Substitutions in a nanobody against a Paenibacillus DUF3888 protein

The starting design is a nanobody modelled against a DUF3888 domain-containing protein from Paenibacillus.

Target: MHCTATLSPKISDAITGYYGEPRLYGLYDAEILNIDRLFEGSFYFRVKVLVKTFVGAHNPPYGNEIITLSVSALGVSVDHFEHRKG

Starting design: QVQLVESGGGLVQAGGSLRLSCAASGNISHNAFWGWYRQTPGSQRELVATILRGSTAGAGNTNYVDSVKGRFTISGDNAKNTVYLQMSSLKPEDTAVYYCNLIQLIVTDLELYSYWGQGTQVTVSS

Here is the predicted structure of the unmutated complex.
């Protein structure tokens, strides 16, 4: 049996919160930068993910968004958001 | 759908070596975080080693619990969807069931999945 959590709603909300408007990002470009398991043998993690944002059809301005999330079977929350110029 | 199968466990004398393998069946994301854990009866499952494999990270980032550092090495073979744990200088306290864990990010909705193998017994006699 496996456990799952969907990160994209929280990631999208965080990006919109930063920019004041929605931005597009490439799902296939998303990368895990780090995972810390908070309890051994559980589905409870702190995950750092990089996504690359753009407007329109991959148009500038570009952004590299580093989002730290707490992930459990009960839910996903954003712990930290860091923008870097793309 | 992913299944993990560990192999390579067994009985070995102290000071000996074993190589554990964890092979994944199914589709594996390029964003994969692999781990080896171990557990003795009555205790919590303990982290042993991890390796993060991603398109930006190059060869991968490894981490080890202090008690195995210098003795165990985690490595991977992306072409075979397999990670390994090379265990050297084995001690009786390394006796445990060793489990493989995979955490991956699936791109359709950025879903994070965690999978566990069935475990393989390692017994180190003095």
């Amino acid at each position: 049996m496996h456990c799952t959590a969907t990160l994209s709603p929280k990631i999208s909300d965080a990006i919109t919160g930063y920019y004041g408007e929605p931005r597009l990002y490439g799902l296939y470009d998303a990368e895990i930068l780090n995972i810390d398991r908070l309890f051994e043998g559980s589905f409870y993690f702190r995950v750092k993910v990089l996504v690359k944002t753009f407007v329109g059809a991959h148009n500038p301005p570009y952004g590299n968004e580093i989002i730290t999330l707490s992930v459990s079977a009960l839910g996903v929350s954003v712990d930290h958001f860091e923008h870097r110029k793309g | 759908q992913v299944q993990l199968v560990e192999s390579g466990g067994g009985l070995v004398q102290a000071g000996g070596s074993l190589r554990l393998s964890c092979a994944a069946s199914g589709n594996i994301s390029h964003n994969a975080f692999w781990g080896w854990y171990r557990q003795t009866p009555g205790s919590q499952r303990e982290l042993v080693a991890t390796i993060l494999r991603g398109s930006t990270a190059g060869a991968g980032n490894t981490n080890y619990v202090d008690s195995v550092k210098g003795r165990f090495t985690i490595s991977g073979d992306n072409a075979k969807n397999t990670v390994y744990l090379q265990m050297s200088s084995l001690k009786p306290e390394d006796t445990a069931v060793y489990y493989c864990n995979l955490i991956q990010l699936i791109v359709t909705d950025l879903e994070l999945y965690s999978y566990w193998g069935q475990g393989t017994q390692v017994t180190v006699s003095s």

Numbering is sequential along each chain, not by an antibody scheme. The binder's CDR3 pairs with the target backbone at C3, A5 and L7, while CDR1 and CDR2 meet the stretch from target A30 to I35. Every structure and binding effect here is a computational judgment, not a measurement. Each candidate is made from the baseline, the best design so far.

1. Binder L105 touches target I32, and binder L110 rests against target S8 and L27. Would the nanobody bind better or worse after L105M and L110M?

Prediction: Neither; it should be similar, and the baseline stays. M105 adds target A30 and M110 adds target I11 and Y25, but binder L112 loses contact with target T4 and L7. The gains and losses may cancel.

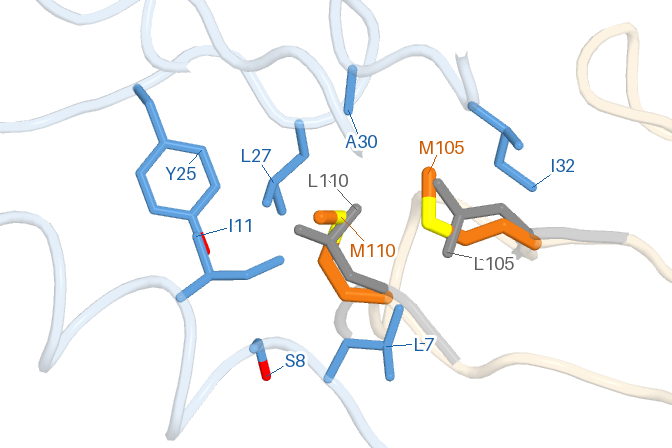
L110M and L105M near target I11, Y25, A30 and I32, with old side chains gray, new ones orange and target residues blue. These views use one predicted model apiece and draw its polar contacts as dashes; the text follows the consensus of the predictions, so the two can differ.

2. Binder S55 hydrogen-bonds to target E31. Binder L112 bonds through its backbone to target T4 and A5 and touches L7 and V71. How would S55R and L112D change the interaction?

Prediction: They would weaken it greatly, and both are dropped. The binder cannot be placed reliably, so its new contacts are unknown. Burying aspartate's charge among hydrophobic residues is a plausible cost, though S55R may contribute.

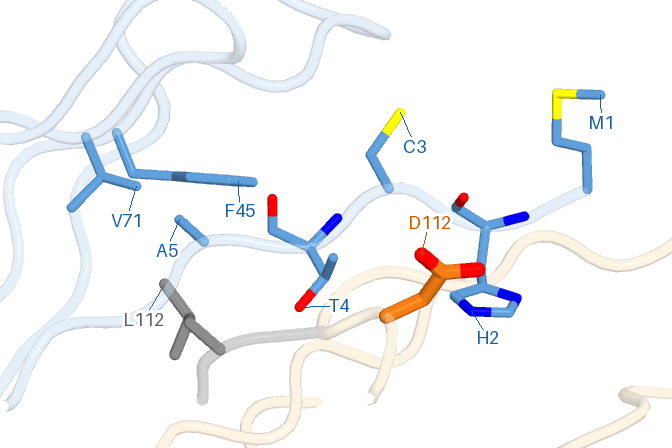
L112D, laid onto the earlier design's pose, near target A5, F45 and V71.

3. Binder G54 has no steady contact, L110 meets target S8 and L27, and binder S114 pairs with target C3 and touches F43. Is the G54I, L110Q, S114E candidate a stronger binder than the baseline, or a weaker one?

Prediction: A stronger binder, and the new baseline. Q110 hydrogen-bonds to the target's L27 backbone, while E114 trades the C3 pairing for a salt bridge with target R37. I54 finds no steady partner. The polar additions probably help, but neither is tested alone.

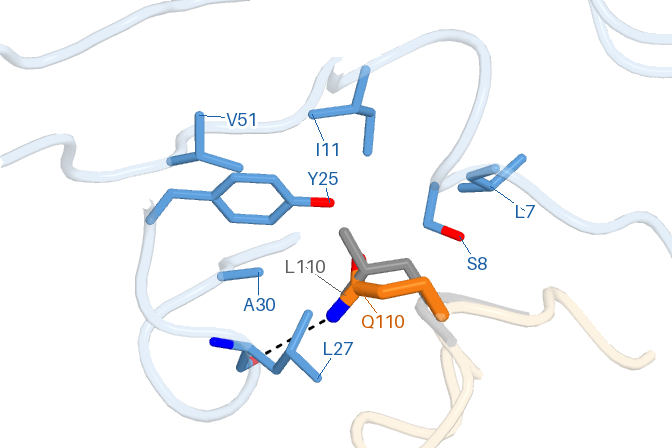
L110Q beside target L7, S8 and L27.

4. Binder T108 grazes target L27 and Y28, and binder Q110 bonds to the L27 backbone. Do T108I and Q110I improve binding, or are they a liability?

Prediction: Neither; the pair is neutral and is not kept. I108 remains peripheral. I110 loses the side-chain hydrogen bond but reaches target I11, Y25 and A30, so hydrophobic packing may compensate.

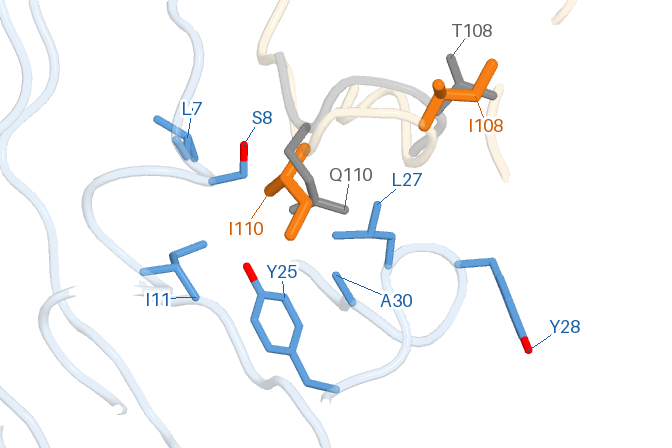
Q110I and T108I near target I11, Y25, L27 and Y28.

5. Binder R53 and A57, in CDR2, make no lasting target contact. Would binding be better or worse after R53H and A57Y?

Prediction: About the same, so the baseline stands. H53 only brushes target I32, and Y57 stays unengaged. The rings apparently meet too little surface to matter.

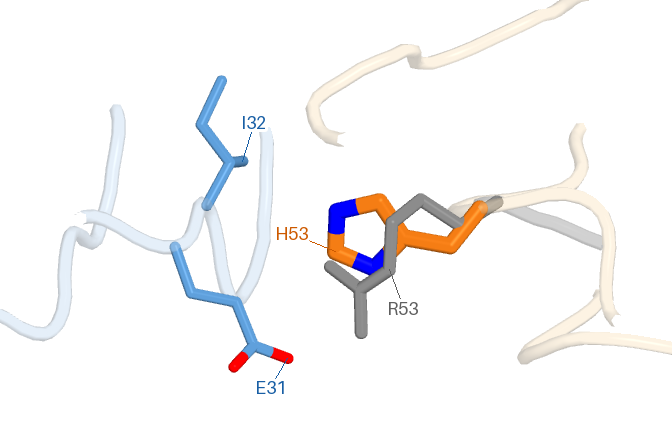
R53H beside target E31 and I32.

6. Binder F33, in CDR1, lies against target I35, while binder R53 lacks a steady partner. How would F33L and R53Y change the interaction?

Prediction: They likely wouldn't change it, and neither is kept. L33 still covers target I35, and Y53 makes no stable contact. A smaller hydrophobic side chain seems adequate at position 33.

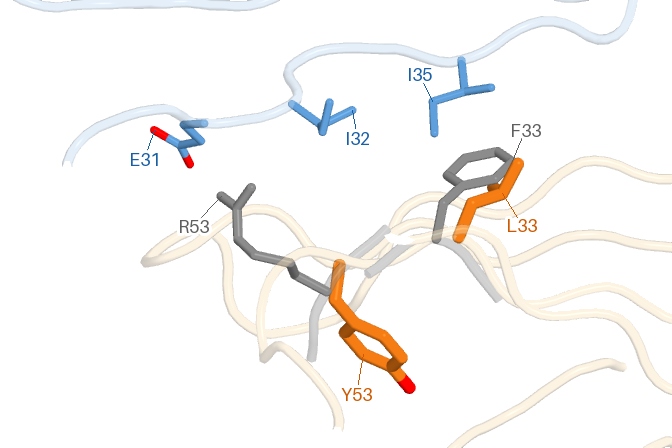
F33L and R53Y with target E31, I32 and I35.

7. Binder Q110 meets target L7, S8 and L27, and binder Y113 touches target T4. Which better describes the Q110Y, Y113E candidate: stronger than the baseline, or weaker?

Prediction: Stronger, and both substitutions carry forward. Y110 spreads onto target I11, Y25, A30 and V51 and bonds to the G26 backbone. E113 keeps the T4 contact, and binder R53 gains a salt bridge with target E31. Tyrosine's combination of ring and hydroxyl may suit this site, though the credit cannot be divided.

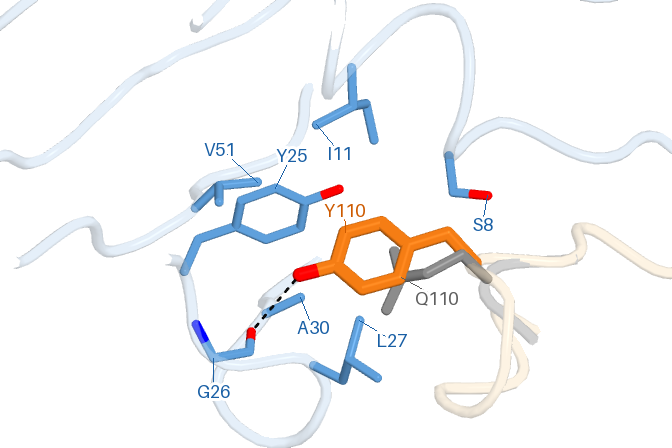
Q110Y among target I11, Y25, G26, A30 and V51.

8. Binder N31, in CDR1, hydrogen-bonds to the target backbone at A30 and I32. Binder Y110 occupies the site around target I11 and Y25. Do N31F and Y110Q improve binding, or are they a liability?

Prediction: They are a large liability and are discarded. F31 touches target A30 and E31, but its ring cannot replace the amide's hydrogen bonds. Q110 regains its L27 bond with less packing. Since glutamine served in an earlier baseline, losing N31 is the likelier main cost.

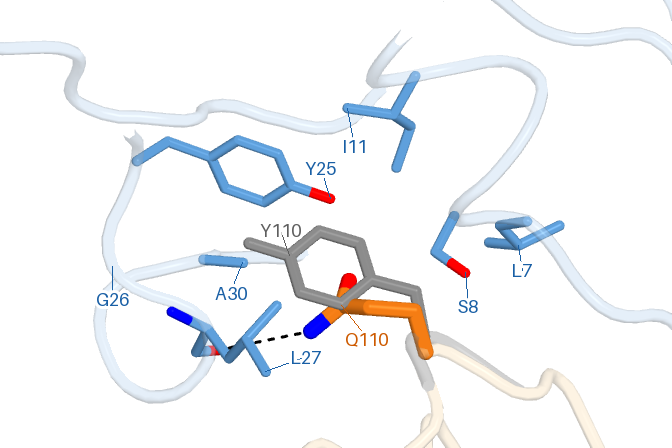
Y110Q near target I11, Y25, G26 and L27.

9. Binder L52, in CDR2, sits against target I32 and L33, and the backbone of binder D109 bonds to target S8. Would the nanobody bind better or worse after L52Y and D109R?

Prediction: Worse, apparently, so the baseline holds. Y52 exchanges its packing for a bond to the target's L33 backbone, and R109 only skims target T6 and S8. Either the lost hydrophobic fit or the lost S8 bond could be responsible.

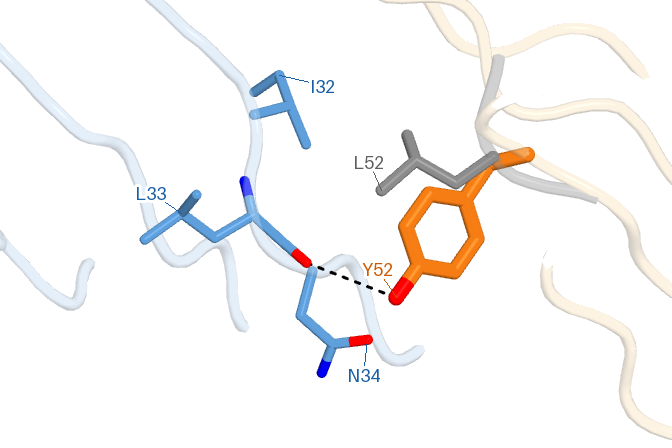
L52Y beside target I32, L33 and N34.

10. Binder N31 bonds to target A30 and I32, binder T108 grazes target L27, and binder E113 touches target T4. How would N31G, T108I and E113L change the interaction?

Prediction: They would weaken it sharply, and none is kept. G31 has no side chain to bond with and scarcely reaches target I32. I108 meets target Y28, and L113 retains T4. Suspicion again falls on the missing amide, although that change is not isolated.

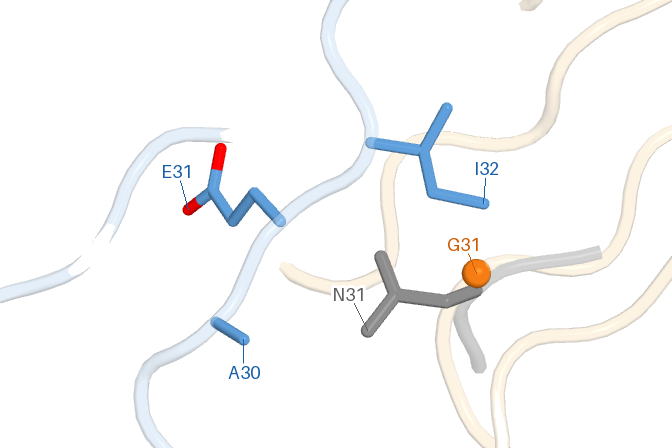
N31G beside target A30, E31 and I32.

11. In CDR3, binder L105, V107 and E113 touch target I32, Y28 and T4, respectively. Is the L105W, V107F, E113I candidate stronger or weaker than the baseline?

Prediction: Much weaker, and it is set aside. Yet W105 adds target L7, I11, A30 and V49, F107 adds target L27, and I113 adds target H2. These contacts do not explain the loss, though crowding by the large rings is possible.

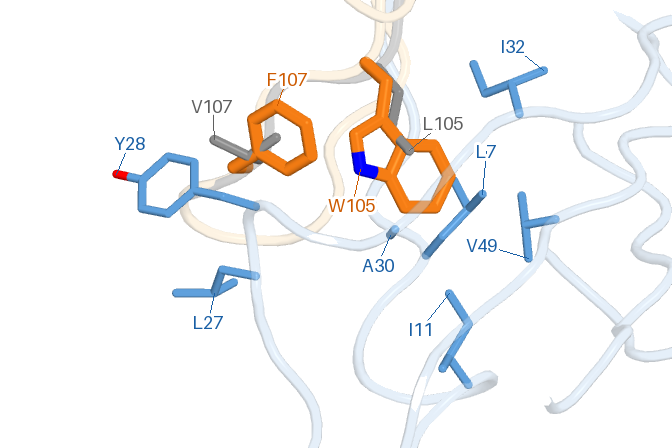
L105W and V107F among target L7, I11, Y28 and I32.

12. Binder Y110 packs broadly around target I11 and Y25, while binder L112 pairs with target A5 and touches V71. Do Y110V and L112W improve binding, or are they a liability?

Prediction: They are a severe liability, leaving the baseline unchanged. V110 loses the bond to target G26 and much of the packing. W112 reaches further, to target I35, F43, F45 and V47. Valine may underfill its site, tryptophan may overfill its own, or both.

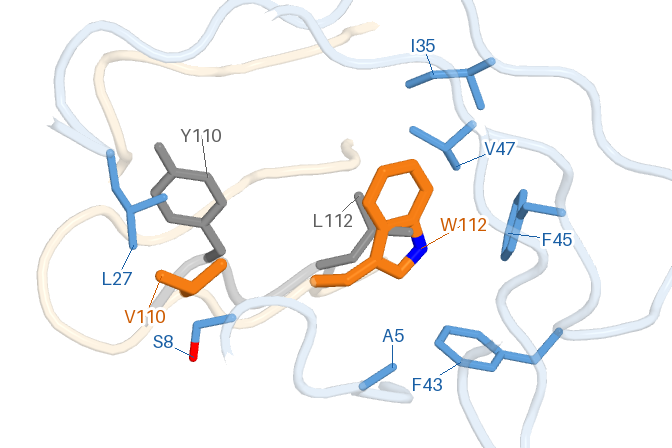
L112W and Y110V with target L27, I35, F43, F45 and V47.

13. Binder L52 covers target I32 and L33, binder D109 bonds to target S8, and binder E113 touches target T4. Would binding be better or worse after L52V, D109P and E113D?

Prediction: Worse, and all are dropped. The shorter V52 hardly reaches its partners, and P109, lacking a backbone NH, loses the S8 bond. D113 bonds to target T4 and touches H2, which seemingly fails to offset those losses.

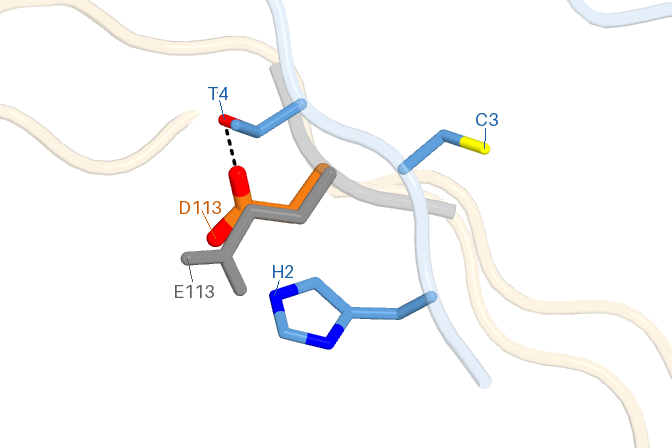
E113D beside target H2, C3 and T4.

14. Binder T108 brushes target L27, and binder Y110 bonds to target G26 amid extensive packing. How would T108G and Y110Q change the interaction?

Prediction: They would strengthen it, giving a new baseline. G108 forms a backbone-to-backbone hydrogen bond with target L27. Q110 also bonds to that residue's backbone and touches target L7, S8 and I11. Glycine's flexibility may let the loop settle in a way that suits glutamine, though only the pair is tested.

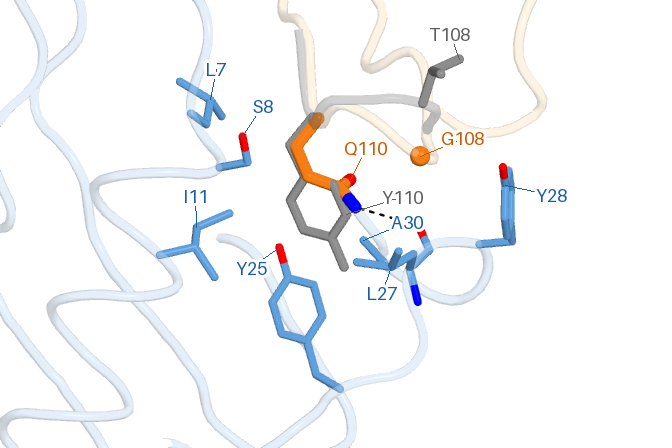
Y110Q and T108G near target L7, S8, I11 and L27.

15. Binder G108 bonds to target L27, and binder E111 bonds to target T4. Do G108P and E111W improve binding, or are they a liability?

Prediction: Neither; they are neutral and are not adopted. Those hydrogen bonds disappear, but P108 lies against target L27 and Y28, and W111 along target T4, A5 and T6. The added packing may make up the difference.

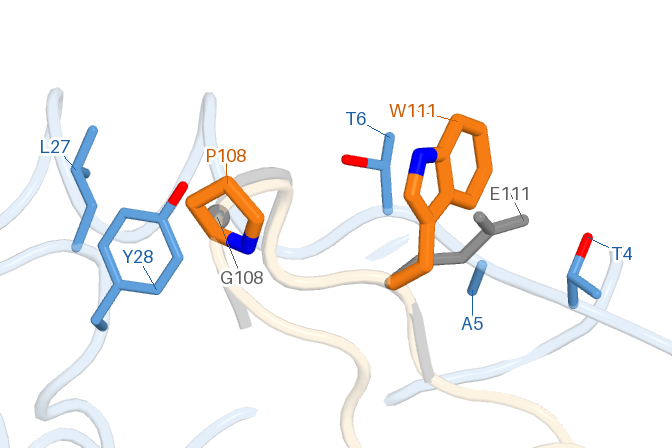
E111W and G108P with target T4, T6, L27 and Y28.

16. Binder Q110 bonds to target L27 and touches L7, S8 and I11. Binder E114 forms a salt bridge with target R37. Is the Q110L, E114D candidate stronger or weaker than the baseline?

Prediction: Weaker, so it is not kept. L110 touches target S8 and A30 but loses the L27 bond and the packing against L7 and I11. D114 preserves the salt bridge, which suggests, without proving, that position 110 bears the cost.

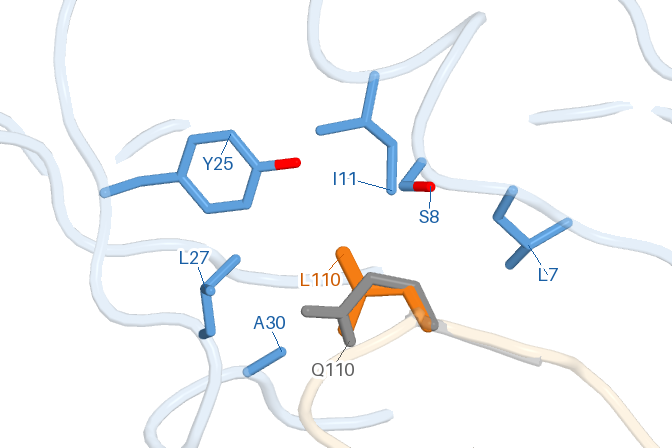
Q110L near target S8, I11, L27 and A30.

The best design is candidate 14, carrying G54I, T108G, L110Q, Y113E and S114E. Its interface is modelled with confidence, and it is predicted to bind far better than the start.

Final design: QVQLVESGGGLVQAGGSLRLSCAASGNISHNAFWGWYRQTPGSQRELVATILRISTAGAGNTNYVDSVKGRFTISGDNAKNTVYLQMSSLKPEDTAVYYCNLIQLIVGDQELEEYWGQGTQVTVSS

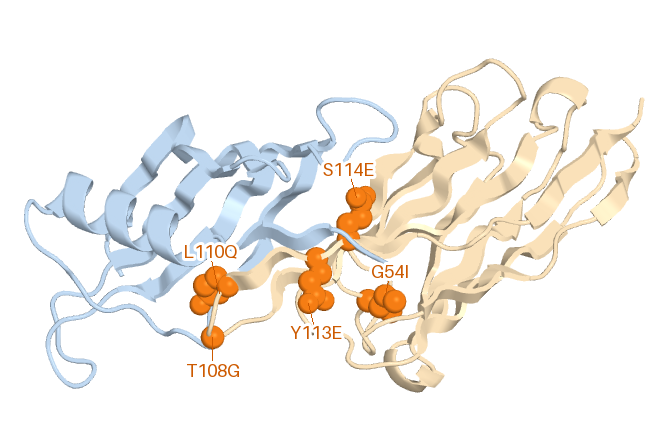
The final complex, with the target pale blue, the binder pale orange and side chains that differ from the start as orange spheres.

The predictions favor a binder whose CDR3 positions 110, 112 and 114 pair with the backbone of target L7, A5 and C3. The preferred designs have a side chain at 110 that both packs and hydrogen-bonds, either tyrosine or glutamine, with glutamine alongside G108 faring best. They also keep leucine at 112, an acid at 114 facing target R37, asparagine at 31 for the backbone of target A30 and I32, and leucine at 52 against target I32 and L33. Binder positions 33, 57 and 111 appear more tolerant.

Although the substitutions come in combinations, the predictions argue against removing the N31 amide, placing aspartate or tryptophan at 112, putting large rings at both 105 and 107, or disturbing L52 and D109 together. Touching more of this target does not by itself improve predicted binding.